# Side-chain replacements in a minibinder against a Methanopyri hydrolase

A tryptophan, lying one helical turn from a second, marked the site examined on a predicted HD superfamily hydrolase from Methanopyri. Around it lay nonpolar side chains and several lysines and arginines. All structures and binding outcomes described here were computed, and none was measured.

Target sequence, possibly a single domain: MESKHLRFLRVLEEVVSDLPERVLRRLCRLHDIRGHRGDTRLEHSLKVAYLCWRLSGKFRVDGKIALESGLLHDIGYGIPRCPLCKLDPGGHCGICHWRTGSELLEEVNVDPAVVRAVRRHMFPYGPPPRTPLDWCVWTSDKLESVLSFLGFRVLPDPVLKRAVSAIYTLS

Starting minibinder, 73 residues: RRRRRRRRRFERWISEFIPAFSLMFEIIKELASDSDDSFSSDFFYKVARYFFKFFFYFFLIFFFFFDEKKKKK

Co-folded model of the target and the binder:
């Protein structure tokens, strides 16, 4: 009997295997960037990818594109655009990463729907969601933040470690 | 006339936010049913309160930045 977590890992591997090498390198770099709650940006991104995939049916969006959009939503972290980003390595700078991430993904020809969802995930600091996919990503990101703050682990540690390993194996 | 177009976009955006917020609660219920630990009503209430605070803060930002503040000039 296949658990939801095992199905997630299978779909994750499918998505990751199709990503450009430059994007995979950036995902690995996210593991070097910590957020405020002990998770790295890669770990956070994997948790958001899981929620996007789980919510995709309710938003009537394809599960693979939803997973991909959640996985890539923070891809712009660590790309310095202004001095403030260098002064706040903890990722408090919400000004740049939605723009730098969407610009990177657009440059490497990621699906435009994914690019737009990434660009719109930091509303109101950036443009607002417009499509069901945009809302799926925005909602999943905010939900993960609240759940993490309250101590709920969206992915059990063994599953999270396997997901991280899958990113590194395919990079 | 341009202000009315902005106002319609804002109103449409608000109408899309409410369903997304409602779906958040459905996924919380799904996560709770998958766990062996029952989520207490207190946990569910805390999630709702924090998400509502984001929603309220969010509207305040919109009112201050997208309000039709006329140029006084």
């Amino acid at each position: 009997m296949e658990s939801k977590h095992l199905r997630f890992l299978r779909v994750l591997e499918e998505v990751v295997s199709d990503l450009p090498e430059r994007v995979l390198r950036r995902l690995c770099r996210l593991h070097d960037i910590r957020g405020h709650r002990g998770d790295t940006r890669l770990e956070h991104s994997l948790k958001v990818a899981y929620l996007c995939w789980r919510l995709s049916g309710k938003f009537r969006v394809d599960g693979k594109i939803a997973l991909e959009s959640g996985l890539l939503h923070d891809i712009g972290y660590g790309i310095p655009r202004c001095p403030l980003c260098k002064l706040d390595p903890g990722g408090h700078c919400g000004i740049c990463h939605w723009r730098t991430g969407s610009e990177l993904l657009e440059e490497v020809n990621v699906d435009p729907a994914v690019v737009r969802a990434v660009r719109r995930h930091m509303f109101p600091y950036g443009p607002p969601p417009r499509t069901p996919l945009d809302w799926c990503v925005w909602t999943s990101d905010k939900l993960e933040s609240v759940l993490s703050f309250l101590g709920f682990r969206v992915l059990p540690d063994p599953v999270l470690k396997r997901a991280v390993s899958a990113i590194y194996t395919l990079s | 006339r341009r202000r009315r177009r902005r106002r319609r976009r804002f109103e449409r955006w608000i109408s899309e936010f409410i369903p997304a917020f409602s779906l958040m609660f459905e996924i919380i219920k799904e996560l709770a049913s998958d766990s062996d630990d029952s989520f207490s009503s207190d946990f569910f209430y805390k999630v709702a309160r924090y998400f509502f605070k984001f929603f309220f803060y969010f509207f305040l930002i919109f009112f201050f930045f997208f309000d039709e503040k006329k140029k006084k000039k």

The starting design had no reliably modelled pose. Each mutant was made from, and compared with, the best design so far, termed the baseline. All replacements were in the binder.

## 1. I27M and F51I

Together, I27M in helix 1 and F51I in helix 2 were predicted to favor binding. A defined complex emerged, with M27 against target L51, R54, L55 and L143, while I51 grazed target V146. Flexible methionine plausibly suited this largely nonpolar patch, although the replacements were not separated. This mutant became the baseline.

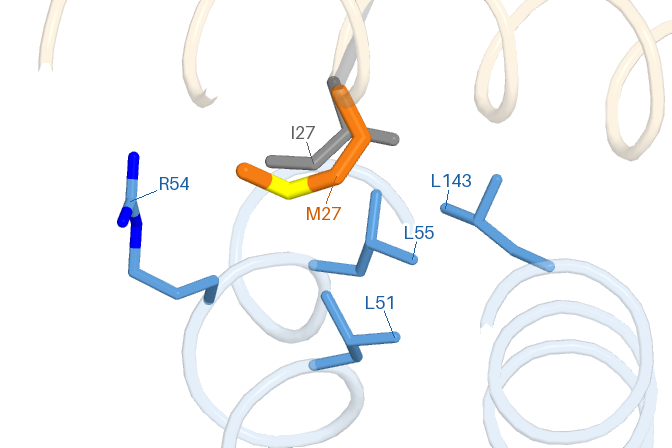
I27M near target L51, R54, L55 and L143, with the old side chain gray, the new one orange and target residues blue. These views use one predicted model apiece and draw its polar contacts as dashes; a bond that most other predictions lack is treated as absent in the text.

## 2. A20F, M27D and F43M

Relative to the baseline, A20F, M27D and F43M sharply lowered predicted affinity. No reliable pose remained. A20 had lightly touched target F59, W135 and T139, and F43 had rested on target L150 and F152. Crowding at position 20, or a short, charged aspartate beside the leucines that M27 had covered, may have contributed.

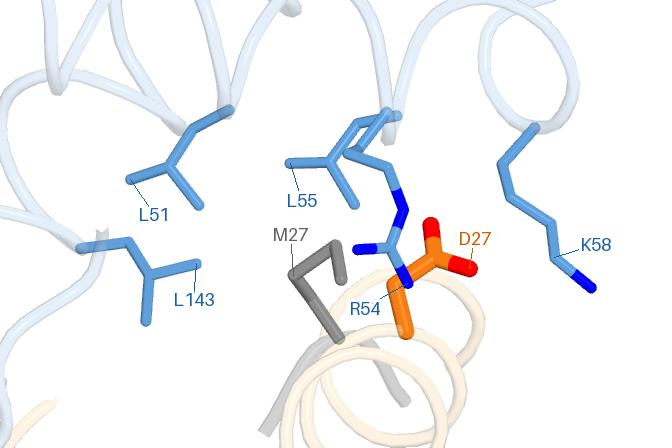
M27D with target L51, R54, L55, K58 and L143.

## 3. F17Y and E30N

Carrying F17Y and E30N, the binder was predicted to bind worse than the baseline. Its placement became uncertain. F17 had lain against target W135, and E30 had formed salt bridges with target R54 and K58. Either the added hydroxyl or the lost charge could have been responsible.

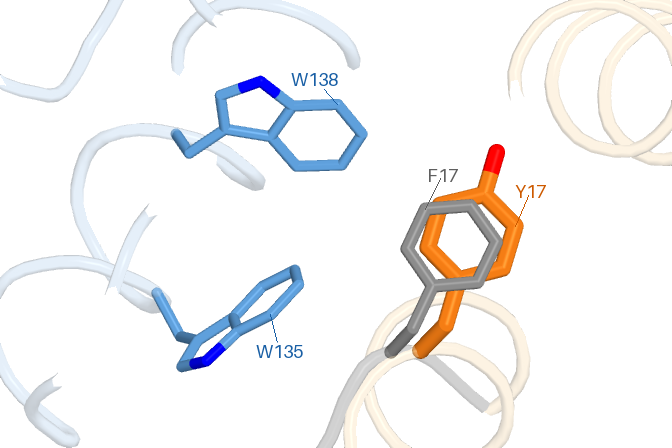
F17Y with target W135 and W138.

## 4. M24K

The predicted effect of M24K was strongly detrimental. M24, in helix 1, had contacted target T139, and this replacement alone left no dependable pose. Lysine probably brought an unwelcome positive charge into a partly nonpolar area near target K142.

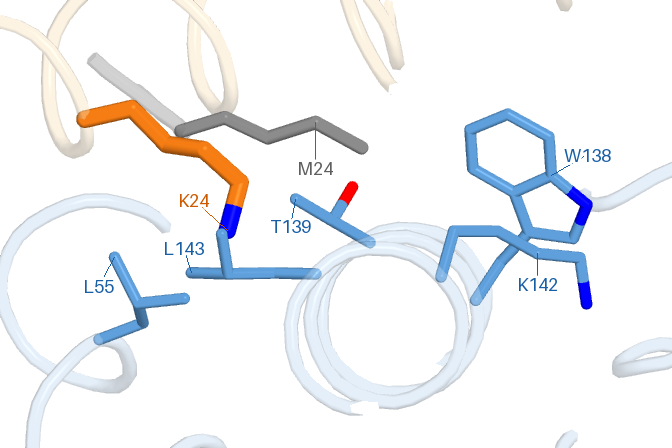
M24K overlaid on the earlier pose, with target L55, W138, T139, K142 and L143.

## 5. W13V and Y50D

With W13V and Y50D, the modelled association seemed to hold. V13 kept the tryptophan's contact with target P128 and added F123 and W135. In helix 2, D50 only brushed target F149 and L150, which Y50 had covered, along with V146. Gains and losses may have cancelled, and the baseline was retained.

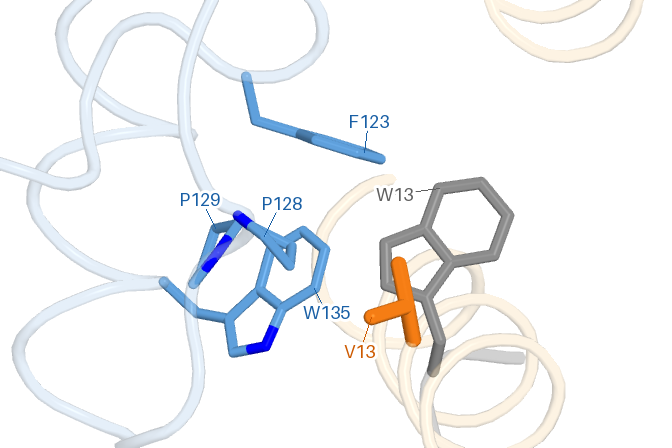
W13V with target F123, P128, P129 and W135.

## 6. F58Y

F58Y, in helix 2, favored binding in the prediction. The ring stayed against target F123 and W138, while the new hydroxyl could hydrogen-bond to the F123 backbone. Contact with target P124 passed to binder I61. The added bond was a plausible source of the gain, and Y58 was carried forward.

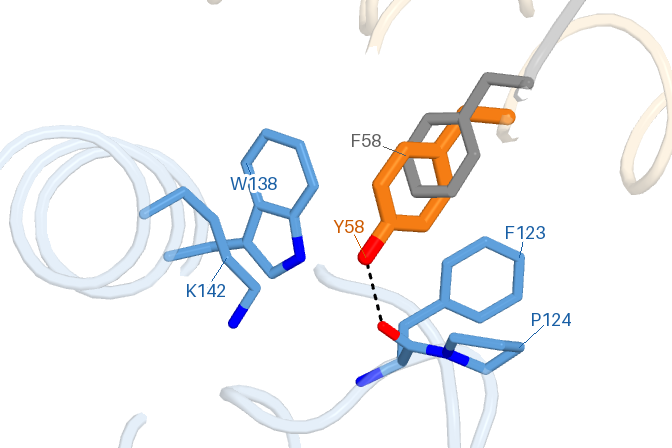
F58Y with target F123, P124, W138 and K142.

## 7. E16L and M24L

Against the updated baseline, E16L and M24L greatly reduced computed affinity. The binder shifted: position 16 moved from target W135 to F123 and P128, and position 24 exchanged target L143 for W138 while keeping T139. Binder F17, F21 and L23 also lost contacts. Branched leucine may have fitted less well than methionine, but E16L could equally have driven the shift.

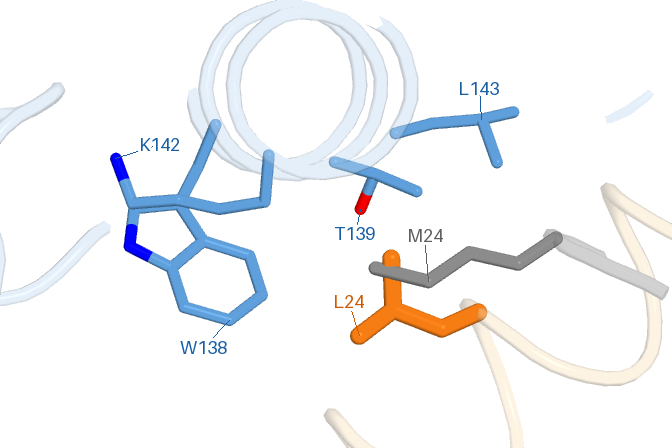
M24L with target W138, T139, K142 and L143.

## 8. F21Y and Y57P

Bearing F21Y and Y57P, the binder was expected to bind far worse than the baseline. F21 had leaned on target W138 and Y57 had skimmed target P124, but neither new residue made lasting contact. Proline lacks a backbone amide hydrogen and may have distorted helix 2, consistent with binder Y58 leaving target W138 and I61 leaving target F123.

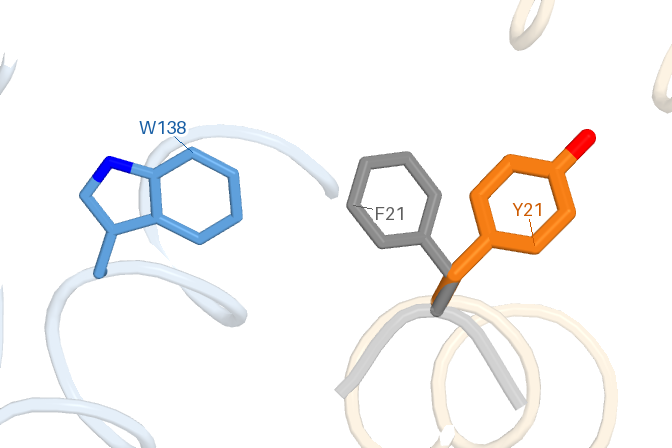
F21Y with target W138.

## 9. E30G, K46M and Y58F

The combined effect of E30G, K46M and Y58F on modelled binding was severely detrimental. No credible pose was found. The replacements removed the acid paired with target R54 and K58, the lysine resting on target L150, and the hydroxyl bonded to target F123. Glycine may also have weakened helix 1.

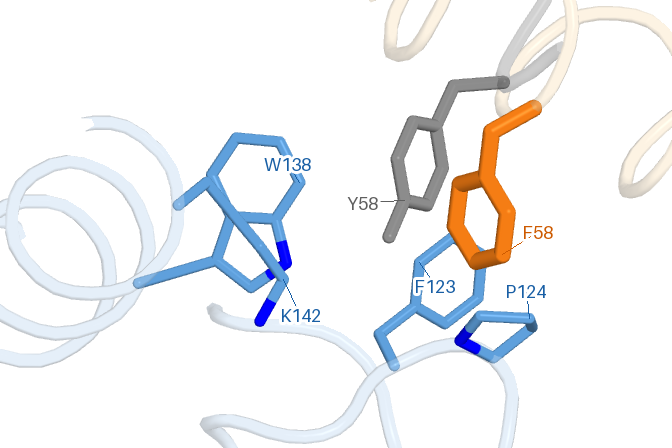
Y58F overlaid on the earlier pose, with target F123, P124, W138 and K142.

## 10. F17L and V47A

With F17L and V47A, the predicted association seemed to improve. Position 17 kept target W135 and traded F123 for W138, whereas position 47 withdrew from target L147 and barely reached L150. Smaller side chains may have let the helices settle differently, since binder A20 now met target T139 and M24 met target K142. Both replacements were kept.

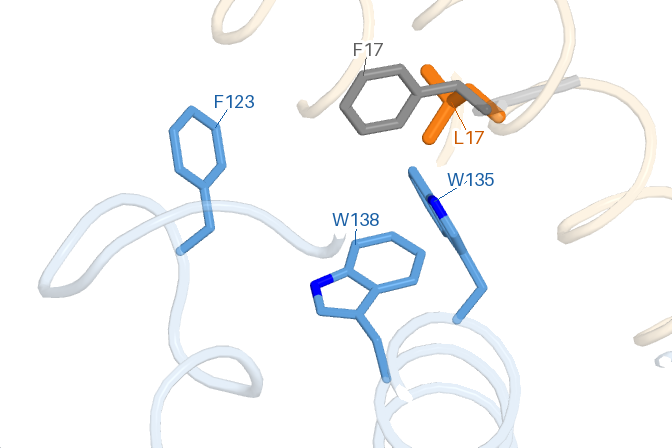
F17L with target F123, W135 and W138.

## 11. P19N, D34E and F54I

P19N, D34E and F54I jointly favored computed binding. N19 made slight contact with target F59, and E34 preserved the aspartate's salt bridges to target K4 and R54. I54 only grazed the target, where F54 had pressed on S145 and V146, but binder Y50 gained a hydrogen bond to S145. Removing proline may have steadied helix 1. All three entered the baseline.

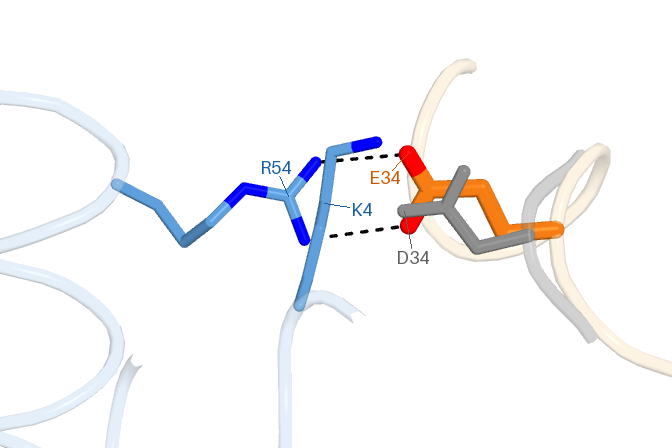
D34E with target K4 and R54.

## 12. M24Q and F39P

M24Q and F39P kept predicted affinity near baseline. Q24 retained target T139 and L143, lost K142, and hydrogen-bonded to the T139 backbone. Uncharged and similar to methionine in length, glutamine apparently fitted where lysine had not. In the binder's loop, P39 loosened the contact with target F152. Neither replacement was adopted.

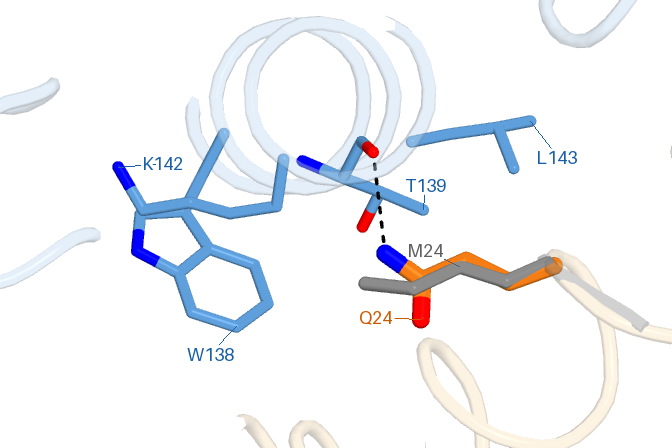
M24Q with target W138, T139, K142 and L143.

## 13. E16N and M27E

Carrying E16N and M27E, the binder was predicted to bind like the baseline. N16 stayed on target W135. E27 kept target L55 and L143 and formed a salt bridge with R54, perhaps because glutamate reaches farther than aspartate. However, binder E30 lost its bridge to R54 and E26 its bridge to target K58. The baseline stood.

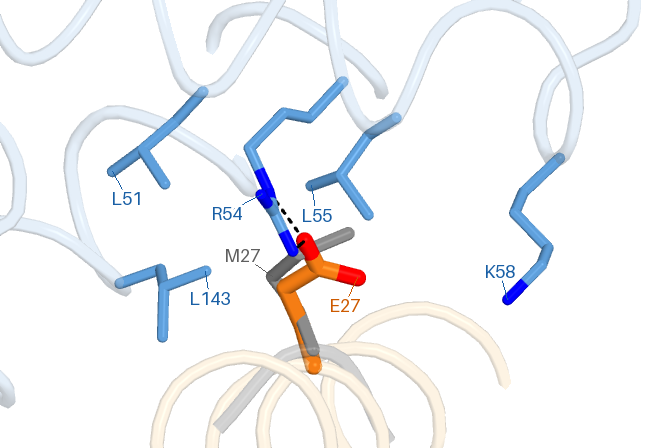
M27E with target L51, R54, L55, K58 and L143.

## 14. R9Q and W13D

The effect of R9Q and W13D on predicted binding was favorable. R9 had made no persistent contact, whereas Q9 lay against target R130. D13 gave up the tryptophan's packing on target P128, P129 and W135 for a salt bridge with R130. This end of helix 1 probably now complemented the target's charge better, and both replacements were carried forward.

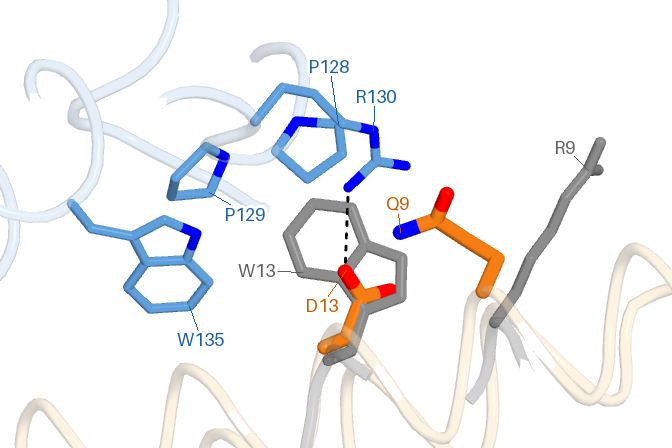
W13D and R9Q with target P128, P129, R130 and W135.

## 15. M27E and Y58F

With M27E and Y58F, the computed association appeared unchanged. E27 paired with target R54 and K58, again at the apparent expense of the bridge from binder E30 to R54. F58 lost the backbone hydrogen bond but stayed against target F123, W138 and K142, so the hydroxyl seemed dispensable in this combination. The mutant was not adopted.

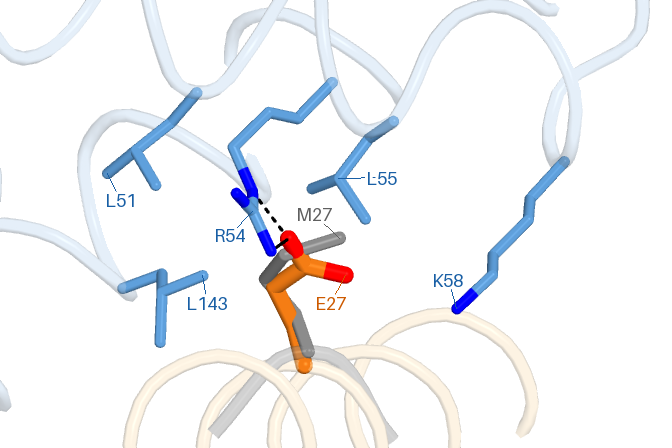
M27E with target L51, R54, L55, K58 and L143.

## 16. E16N, S41E and K46R

E16N, S41E and K46R had a neutral influence on predicted binding. N16 still met target W135, position 41 remained without steady contact, and R46 rested on target L150 as lysine had. Binder Y50 lost its hydrogen bond to target S145 without evident cost, and the baseline was retained.

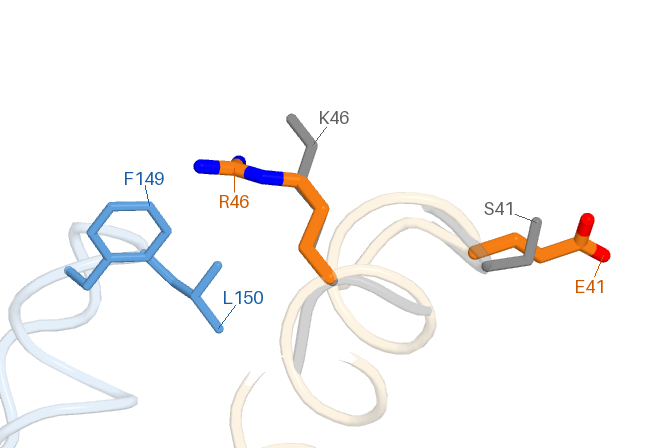
K46R and S41E with target F149 and L150.

## What the predictions favored

Mutant 14 was the best overall, with a confidently modelled interface and far better predicted binding than the start. It carried R9Q, W13D, F17L, P19N, I27M, D34E, V47A, F51I, F54I and F58Y.

Final sequence: RRRRRRRRQFERDISELINAFSLMFEMIKELASESDDSFSSDFFYKAARYIFKIFFYYFLIFFFFFDEKKKKK

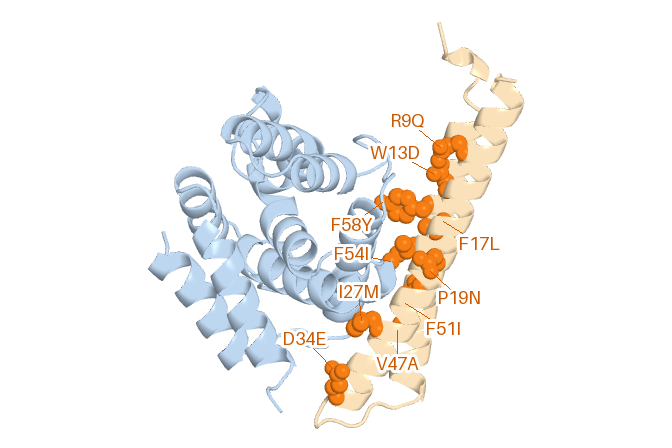
The final complex, with the target pale blue, the binder pale orange and side chains differing from the start as orange spheres.

The predictions favored a largely nonpolar core with acidic edges. In helix 1, binder L17, A20 and M24 covered target W138, while M24, M27 and I28 met target L143. Position 24 suited a long, uncharged side chain, and position 27 accepted methionine or glutamate. Binder D13 paired with target R130, and E26, E30 and E34 with the basic cluster of target K4, R54 and K58.

In helix 2, the models favored aromatic residues at 43 and 50, facing target L150 and F149, respectively. They also favored a ring at 58, preferably tyrosine, joined on target F123 by binder I61, F62 and F65.

The clearest feature to avoid was lysine at 24. Bulk at 20, leucine at 16 or 24, tyrosine at 17 or 21, aspartate at 27, loss of the acid at 30 and proline at 57 also accompanied poorer predictions, but only alongside other replacements, so their individual costs remained uncertain.